Mutating a nanobody against a GyrI-like protein from Miniimonas

The starting design is a 122-residue nanobody (VHH) that meets a GyrI-like domain-containing protein from Miniimonas with all three CDRs. Every structure and change in binding here is a prediction, not a measurement.

Target: MPETVPSHDPPRTAAQRGRPMTLEIPEEPRRTVAWVTLEEVPTAVVRYEGATMATVGQAFDGAFPAVMQALEQAGLTFDVPALAVYHGDPQATFDLEVGCTLREPLPEEVTVGELVVRPSHLAAGEYATLSHLGSYDGLGASWQTLVEDVRGGGAETEPRWLEVYVSDPTSTAPEDLRTDLFVQVVVTDTV

Starting nanobody: QVQLQESGGGLVQAGGSLRLSCAASGTTLEFYNVGWYRQAPGKEREFVATIFFLGITNYADSVKGRFTISRDNAKNTVYLQMNSLKPEDTAVYYCAVSKNYFSTREEDFDYWGQGTQVTVSS

The two are predicted to dock like this:
């Protein structure tokens, strides 16, 4: 196969030409916006609607432990242990999924107490990402930085937003927290 | 310096509609939790609705199905559309912004508007 001629390539992030990959959380935080290409990634999640939306504290107290118990029952292990997926689409049947990624799909729902742990997935596609360092009070500013970078580069965001809770707030001081942010993106033509 | 300006209040007959606006300067509302609270005479301030960062909404049970919160990011403005108004909706309505976007509790909101009066006559 002839190699592509890169001199007239469309605008690119580092990830646009890479192979799709699973969700990876680097040891070093991403202090500048990066792009990654994800394959479809299986997840195990608890779902919440807007009126019943979980807080991060409630997720660590209830949802994540329930997910871990469901994985143990199914003989599975997590890949990325703690994340939230937010849906801004008013047509969705749920607004929030809270759980973990997997290397293999959860085969069926598992009831843990009053919670139902369900098989789900992260959509395959292009994502822009940035690490947020510090308390959750600053998350809005980091989301703004990420979204404005995507828009400034000639792309649009999809209403699919991920927060990966790299640090556990129950054992980490607020100023020492790390939360990695991802947003699904679509590159539009900039003719 | 974050500043919030409510508008759109007034006098309306029961069954009518109003749309409140909350315009912000000094911050970009798209990326924060924005709430509407109200206070009737002689009562504690109460939650009405929030629109979370990312567009997720939450409503007090007393207003579900009648009120709709929305955001226009180009205008840096949040709206509260109030339909099927009742005399019980009479209150001063406040817009508030929280930088802690995981909370709907009143004490977690850092910036408040001056309020706009809504009066619903029978």
């Amino acid at each position: 196969m002839p190699e592509t001629v890169p001199s007239h390539d469309p605008p690119r992030t580092a990830a646009q030409r890479g192979r799709p990959m699973t969700l990876e959380i680097p040891e070093e935080p991403r202090r500048t916006v990066a792009w990654v290409t994800l394959e479809e990634v299986p997840t195990a999640v608890v779902r919440y609607e807007g009126a019943t939306m979980a807080t991060v504290g409630q997720a660590f107290d209830g949802a994540f432990p329930a997910v871990m118990q469901a994985l143990e029952q199914a003989g599975l292990t997590f890949d990325v242990p703690a994340l939230a997926v937010y849906h801004g689409d008013p047509q969705a049947t749920f607004d929030l999924e809270v759980g973990c990624t997997l290397r293999e799909p959860l085969p069926e729902e598992v009831t843990v107490g009053e919670l139902v742990v369900r098989p789900s997935h992260l959509a395959a596609g292009e994502y822009a990402t940035l690490s947020h360092l510090g308390s959750y009070d600053g998350l809005g500013a980091s989301w703004q930085t990420l979204v404005e970078d995507v828009r400034g580069g000639g792309a649009e965001t999809e209403p699919r937003w991920l927060e990966v809770y790299v640090s556990d707030p129950t054992s980490t001081a607020p100023e020492d927290l790390r939360t990695d942010l991802f947003v699904q993106v679509v590159v539009t033509d900039t003719v | 310096q974050v500043q919030l300006q409510e508008s759109g209040g007034g006098l309306v007959q029961a069954g009518g509609s109003l749309r409140l606006s909350c315009a912000a300067s000094g911050t970009t509302l798209e990326f924060y939790n924005v709430g509407w609270y109200r206070q009737a005479p002689g009562k504690e301030r109460e939650f009405v609705a929030t629109i979370f960062f990312l567009g997720i909404t939450n409503y007090a049970d007393s207003v579900k199905g009648r009120f709709t919160i929305s955001r226009d990011n180009a205008k840096n403005t949040v709206y509260l559309q109030m339909n099927s108004l009742k005399p019980e909706d009479t209150a001063v309505y406040y817009c508030a912004v929280s930088k802690n976007y995981f909370s709907t509790r009143e004490e977690d909101f850092d910036y408040w508007g001056q309020g706009t009066q809504v009066t619903v006559s029978s």

Numbering is sequential along each chain, not Kabat or IMGT. In CDR1, E30 forms a salt bridge with target R151, and F31 lies along a target helix at G140, W143, Q144 and V147. In CDR2, F53 meets target W143, L54 meets the strand residues Y86 and W161, and I56 touches M53, Y86 and D95. In CDR3, Y101 rests on target L139 and hydrogen-bonds to E163, while F102 touches V56. Mutations are always in the nanobody, and each mutant is compared with the parent sequence, meaning the best design so far.

1. With L54P/F102R, predicted affinity rises sharply. In CDR2, proline keeps leucine's contacts with target Y86 and W161, and may stiffen the loop. In CDR3, arginine retains target V56 and also reaches F60, Y136 and Y165, plausibly because its long chain and flat, charged tip suit aromatic surroundings. Nanobody F53 gains target W161, and T104 hydrogen-bonds to the backbone of target A54. The credit can't be divided, and both mutations enter the parent sequence.

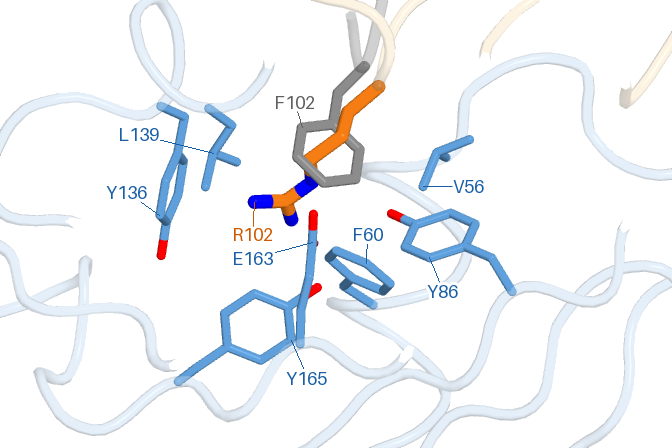
F102R near target V56, F60, Y136 and Y165, with the old side chain gray, the new one orange and target residues blue. Dashes in these pictures mark polar contacts in a single prediction; the text follows the consensus of the predictions, so the two can differ.

2. Modelled affinity after R102S stands far below that of the parent sequence. Arginine spans target V56, F60, Y136 and Y165, whereas the serine mutant can't be placed reliably. This single mutation shows that the position matters, and I infer that serine is too short to fill the space. R102 stays.

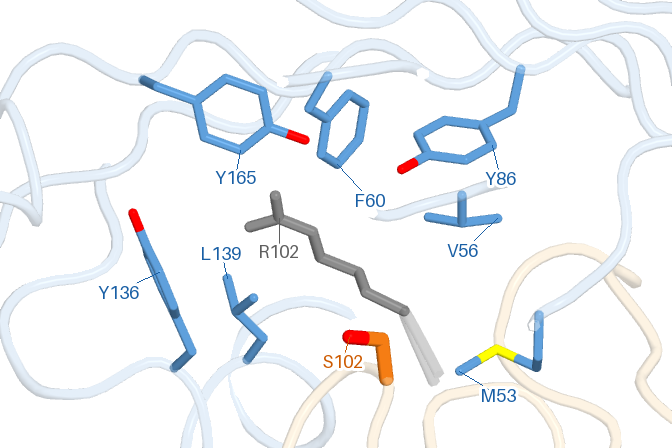
R102S among target V56, F60, Y86, Y136 and Y165.

3. Tried F52W/P54K; binding drops steeply, per model. Both CDR2 residues touch target Y86 in the parent, and P54 also meets W161. The mutant's pose is uncertain, so I can only suggest that tryptophan crowds the loop or that lysine's charge fits poorly against these rings. Neither is kept.

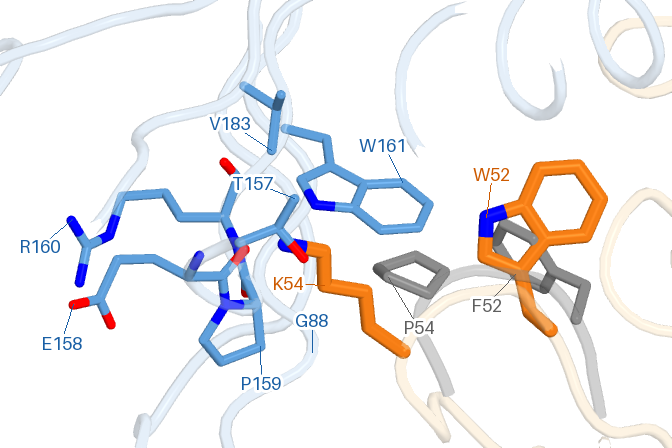
P54K and F52W overlaid on the parent pose, near target P159, R160 and W161.

4. Here's my read of the prediction for F31S/Y32Q: probably a large loss in affinity. In the parent, F31 covers target G140, W143, Q144 and V147, with Y32 also over G140. Glycine leaves room for a ring to lie close to a helix, and smaller polar residues likely give up that fit. No dependable pose emerges, and both rings stay.

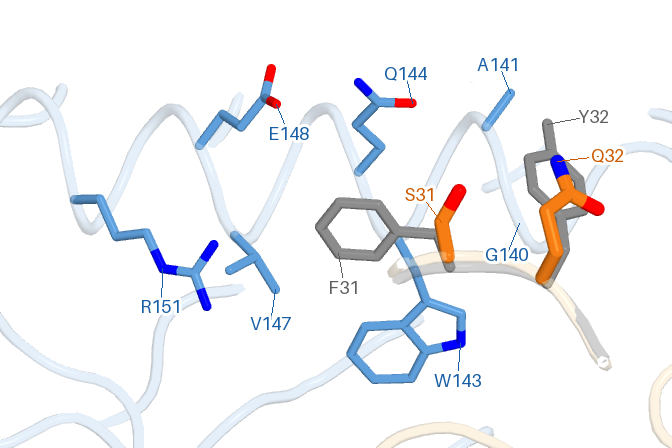
F31S and Y32Q overlaid on the parent pose, beside target G140, W143, Q144 and V147.

5. E30I/R102N, applied to this binder, yields a much looser binder in the calculation. Isoleucine can't form E30's salt bridge to target R151, and asparagine lacks arginine's reach toward the target's aromatics. The mutant has no trustworthy placement. Since shortening 102 is already costly alone, this says little about E30. The parent sequence stands.

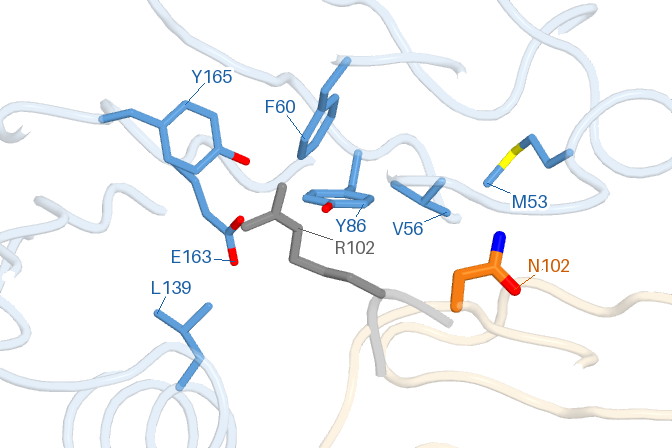
R102N overlaid on the parent pose, near target V56, F60, Y86 and Y165.

6. Predicted affinity class for N100Y/Y101F: badly compromised. In CDR3, Y100 leans on target D137, which asparagine only grazes. F101 keeps target L139 but, without the hydroxyl, loses the hydrogen bonds to W143 and E163. Nanobody R102 gains a hydrogen bond to target Y86 while leaving Y136. I suspect the missing hydroxyl, though it isn't tested alone. Both mutations are dropped.

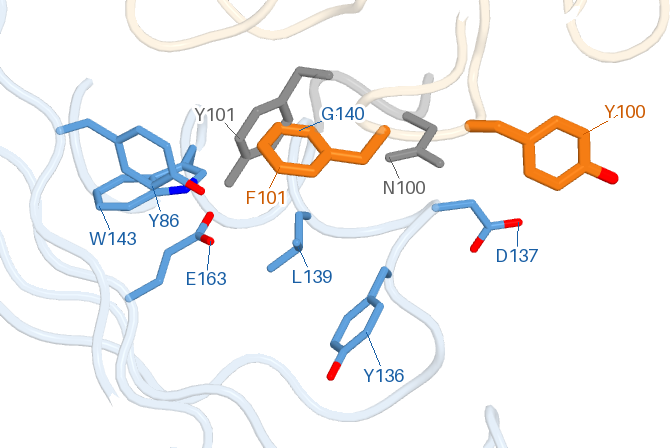
Y101F and N100Y with target D137, L139, W143 and E163.

7. With F31K/R105A, computed affinity falls a long way, and the pose becomes unclear. R105 in CDR3 only brushes target T55 in the parent, so F31 is the likelier cause. A flexible, charged lysine seems a poor substitute for a ring against target W143 and V147. Neither carries forward.

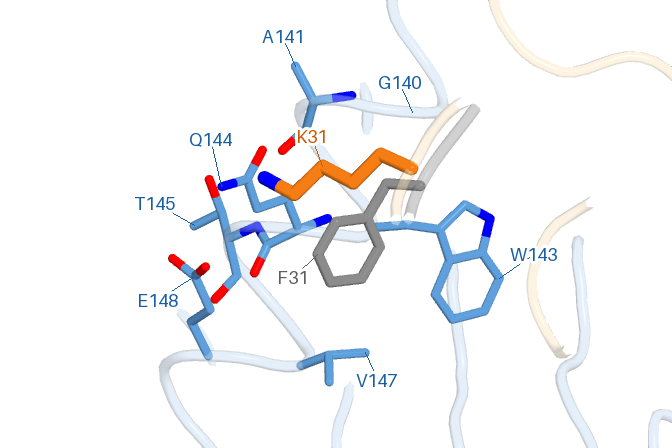
F31K overlaid on the parent pose, by target G140, W143, Q144 and V147.

8. Expected affinity after Y32W/I56F stands well below the parent's. Y32 touches target G140, but W32 finds no lasting contact. I56 meets target Y86, H87 and D95, while F56 keeps only Y86. Nanobody R102 also loses target F60 and Y136, so the extra bulk may be unseating the loops. The parent sequence is unchanged.

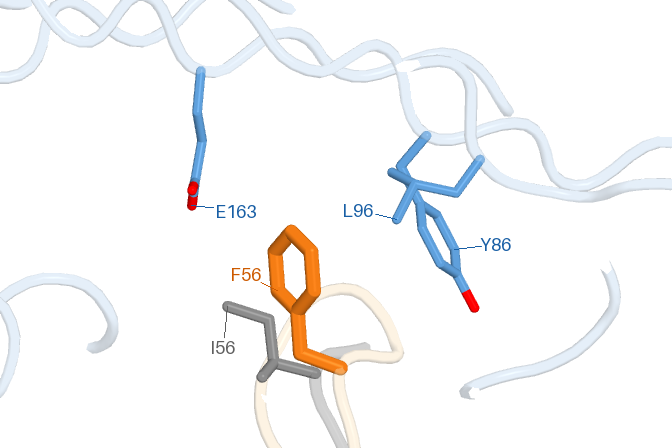
I56F near target Y86, L96 and E163, with the parent overlaid on the mutant's pose.

9. Tried F52Y/Y101L; binding drops heavily, per model. Residue 52 moves from target Y86 to A51. L101 holds target L139 and adds G140, but has no way to hydrogen-bond to W143 or E163. As with Y101F, hydrophobic contact survives and the polar links go, which suggests that this spot needs both. The mutant is set aside.

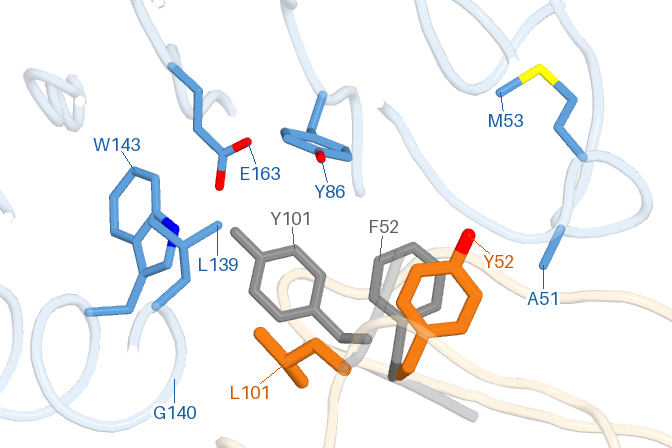
Y101L and F52Y with target A51, Y86, L139, W143 and E163.

10. My read on F31Y/F52L: probably a large affinity loss, going by the model. F31 gains a hydroxyl beside the target's W143 helix, and F52 loses the ring that meets target Y86. Both look mild, yet the mutant has no credible pose, so the contacts can't say which hurts. Both phenylalanines stay.

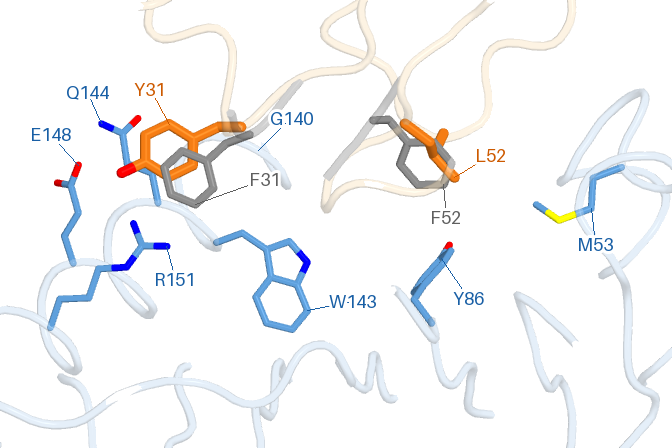
F31Y and F52L overlaid on the parent pose, near target Y86, W143 and Q144.

11. N58D yields a looser binder in the prediction, a clear but smaller setback. This CDR2 asparagine sits against target G50, while aspartate only skims T52 and M53. Nanobody F52 shifts from target Y86 to M53, and T104 loses its hydrogen bond to target A54. The size hardly changes, so the negative charge or the lost amide donor is probably responsible. N58 stays.

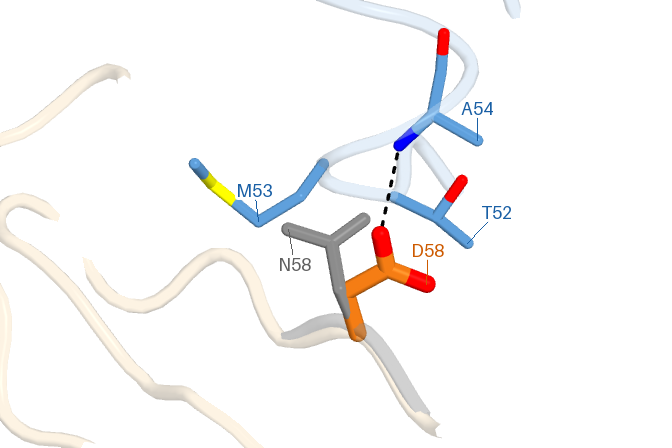
N58D beside target T52, M53 and A54, with the parent overlaid on the mutant's pose.

12. Modelled affinity class for P54M/N100R: severely compromised. Methionine keeps target Y86 and W161 and adds W143, while R100, like asparagine, scarcely reaches target D137. However, nanobody F31 and Y32 both come off target G140, and F52 trades Y86 for M53. A longer, floppier residue at 54 may gain contact at the other loops' expense. Neither is kept.

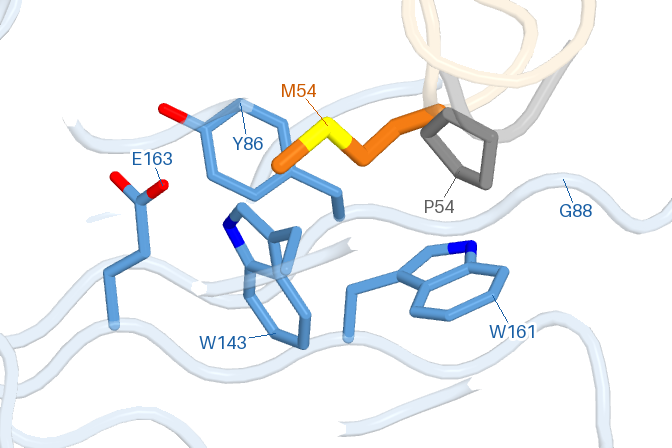
P54M against target Y86, W143 and W161.

13. With K99E/N100K, predicted affinity rises. In CDR3, K99 brushes target Y136 and D137, and E99 brushes only D137. K100 now rests against that aspartate. The pose shifts, giving nanobody Y101 contacts with target D137 and G140 and a backbone-to-backbone hydrogen bond to D137, while F31, F52 and I56 each give up some contact. Moving the lysine along may seat the loop better, though arginine at 100 makes no such approach, so positive charge alone seems insufficient. Both join the parent sequence.

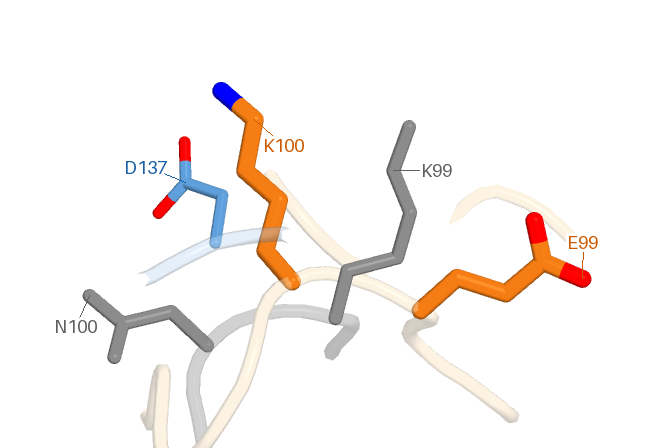
K99E and N100K next to target D137.

14. Computed affinity after F53I/T104I stands far below that of the updated parent, with no convincing pose. F53 in CDR2 bridges target W143 and W161, whereas T104 in CDR3 now has no consistent target contact. I suspect branched isoleucine can't replace a flat ring against those tryptophans. The mutant is dropped.

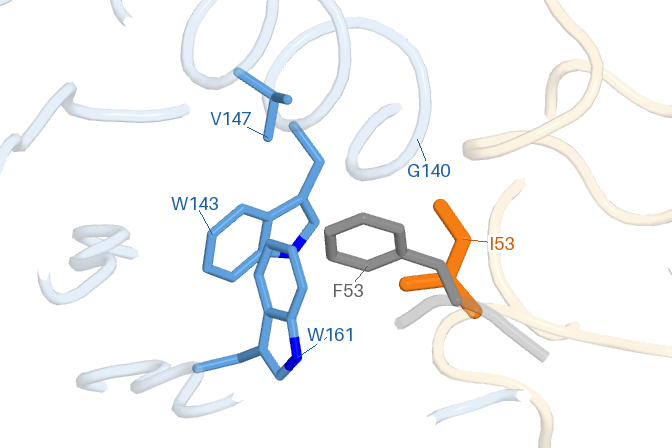
F53I near target W143, V147 and W161.

15. Tried N33P; binding rises, per model. Neither asparagine nor proline at this CDR1 position touches the target steadily, so contacts don't explain the gain. Proline might steady the backbone just after nanobody F31 and Y32. It is kept.

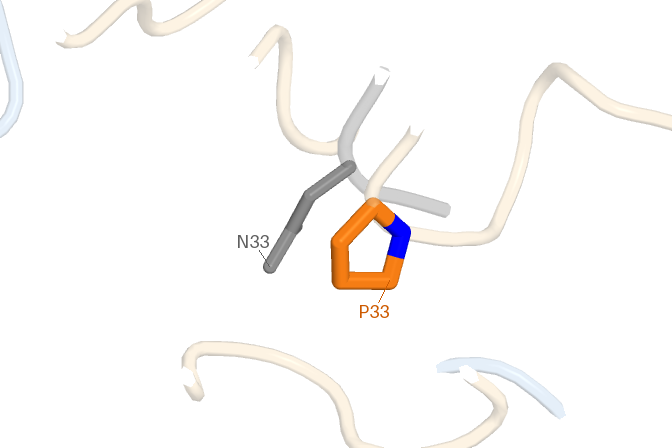
N33P, with no target residue close enough to draw.

The best design overall is N33P/L54P/K99E/N100K/F102R, with a confidently modelled interface and far better predicted binding than the start.

Final nanobody: QVQLQESGGGLVQAGGSLRLSCAASGTTLEFYPVGWYRQAPGKEREFVATIFFPGITNYADSVKGRFTISRDNAKNTVYLQMNSLKPEDTAVYYCAVSEKYRSTREEDFDYWGQGTQVTVSS

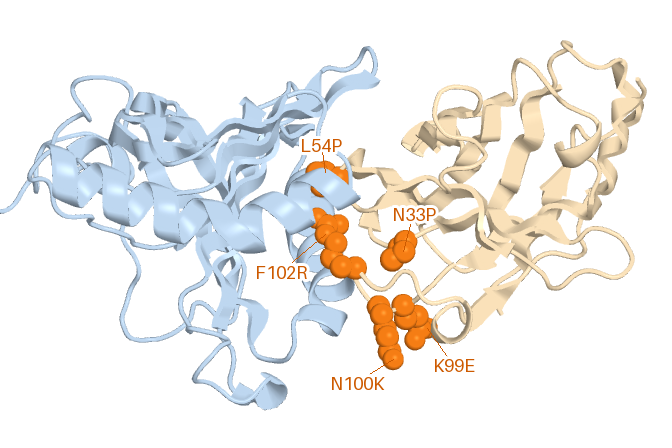
The final complex, with the target pale blue, the nanobody pale orange and the mutated side chains as orange spheres.

For this target, the predictions favor aromatic cover around its W143 helix: nanobody F31 along the helix, Y32 over G140 and hydrogen-bonding to Q144, and F53 across W143 and W161. E30 pairs with target R151 at the edge. In CDR2, they favor compact P54 against target Y86, F94 and W161, with F52, I56 and neutral N58 around target M53, where T57 adds a backbone hydrogen bond.

In CDR3, they favor K100, alongside E99, at target D137, and tyrosine at 101 to cover target L139 while hydrogen-bonding to W143 and E163. Position 102 appears to need a large side chain; in the final pose, its arginine touches target M53 and hydrogen-bonds to Y86. Proline is preferred at 33, just off the interface.

The clearest things to avoid are serine at 102 and aspartate at 58, each tested alone. Paired mutations also argue, less directly, against replacing F31, F52 or F53, removing the Y101 hydroxyl, or adding bulk at 32, 54 or 56.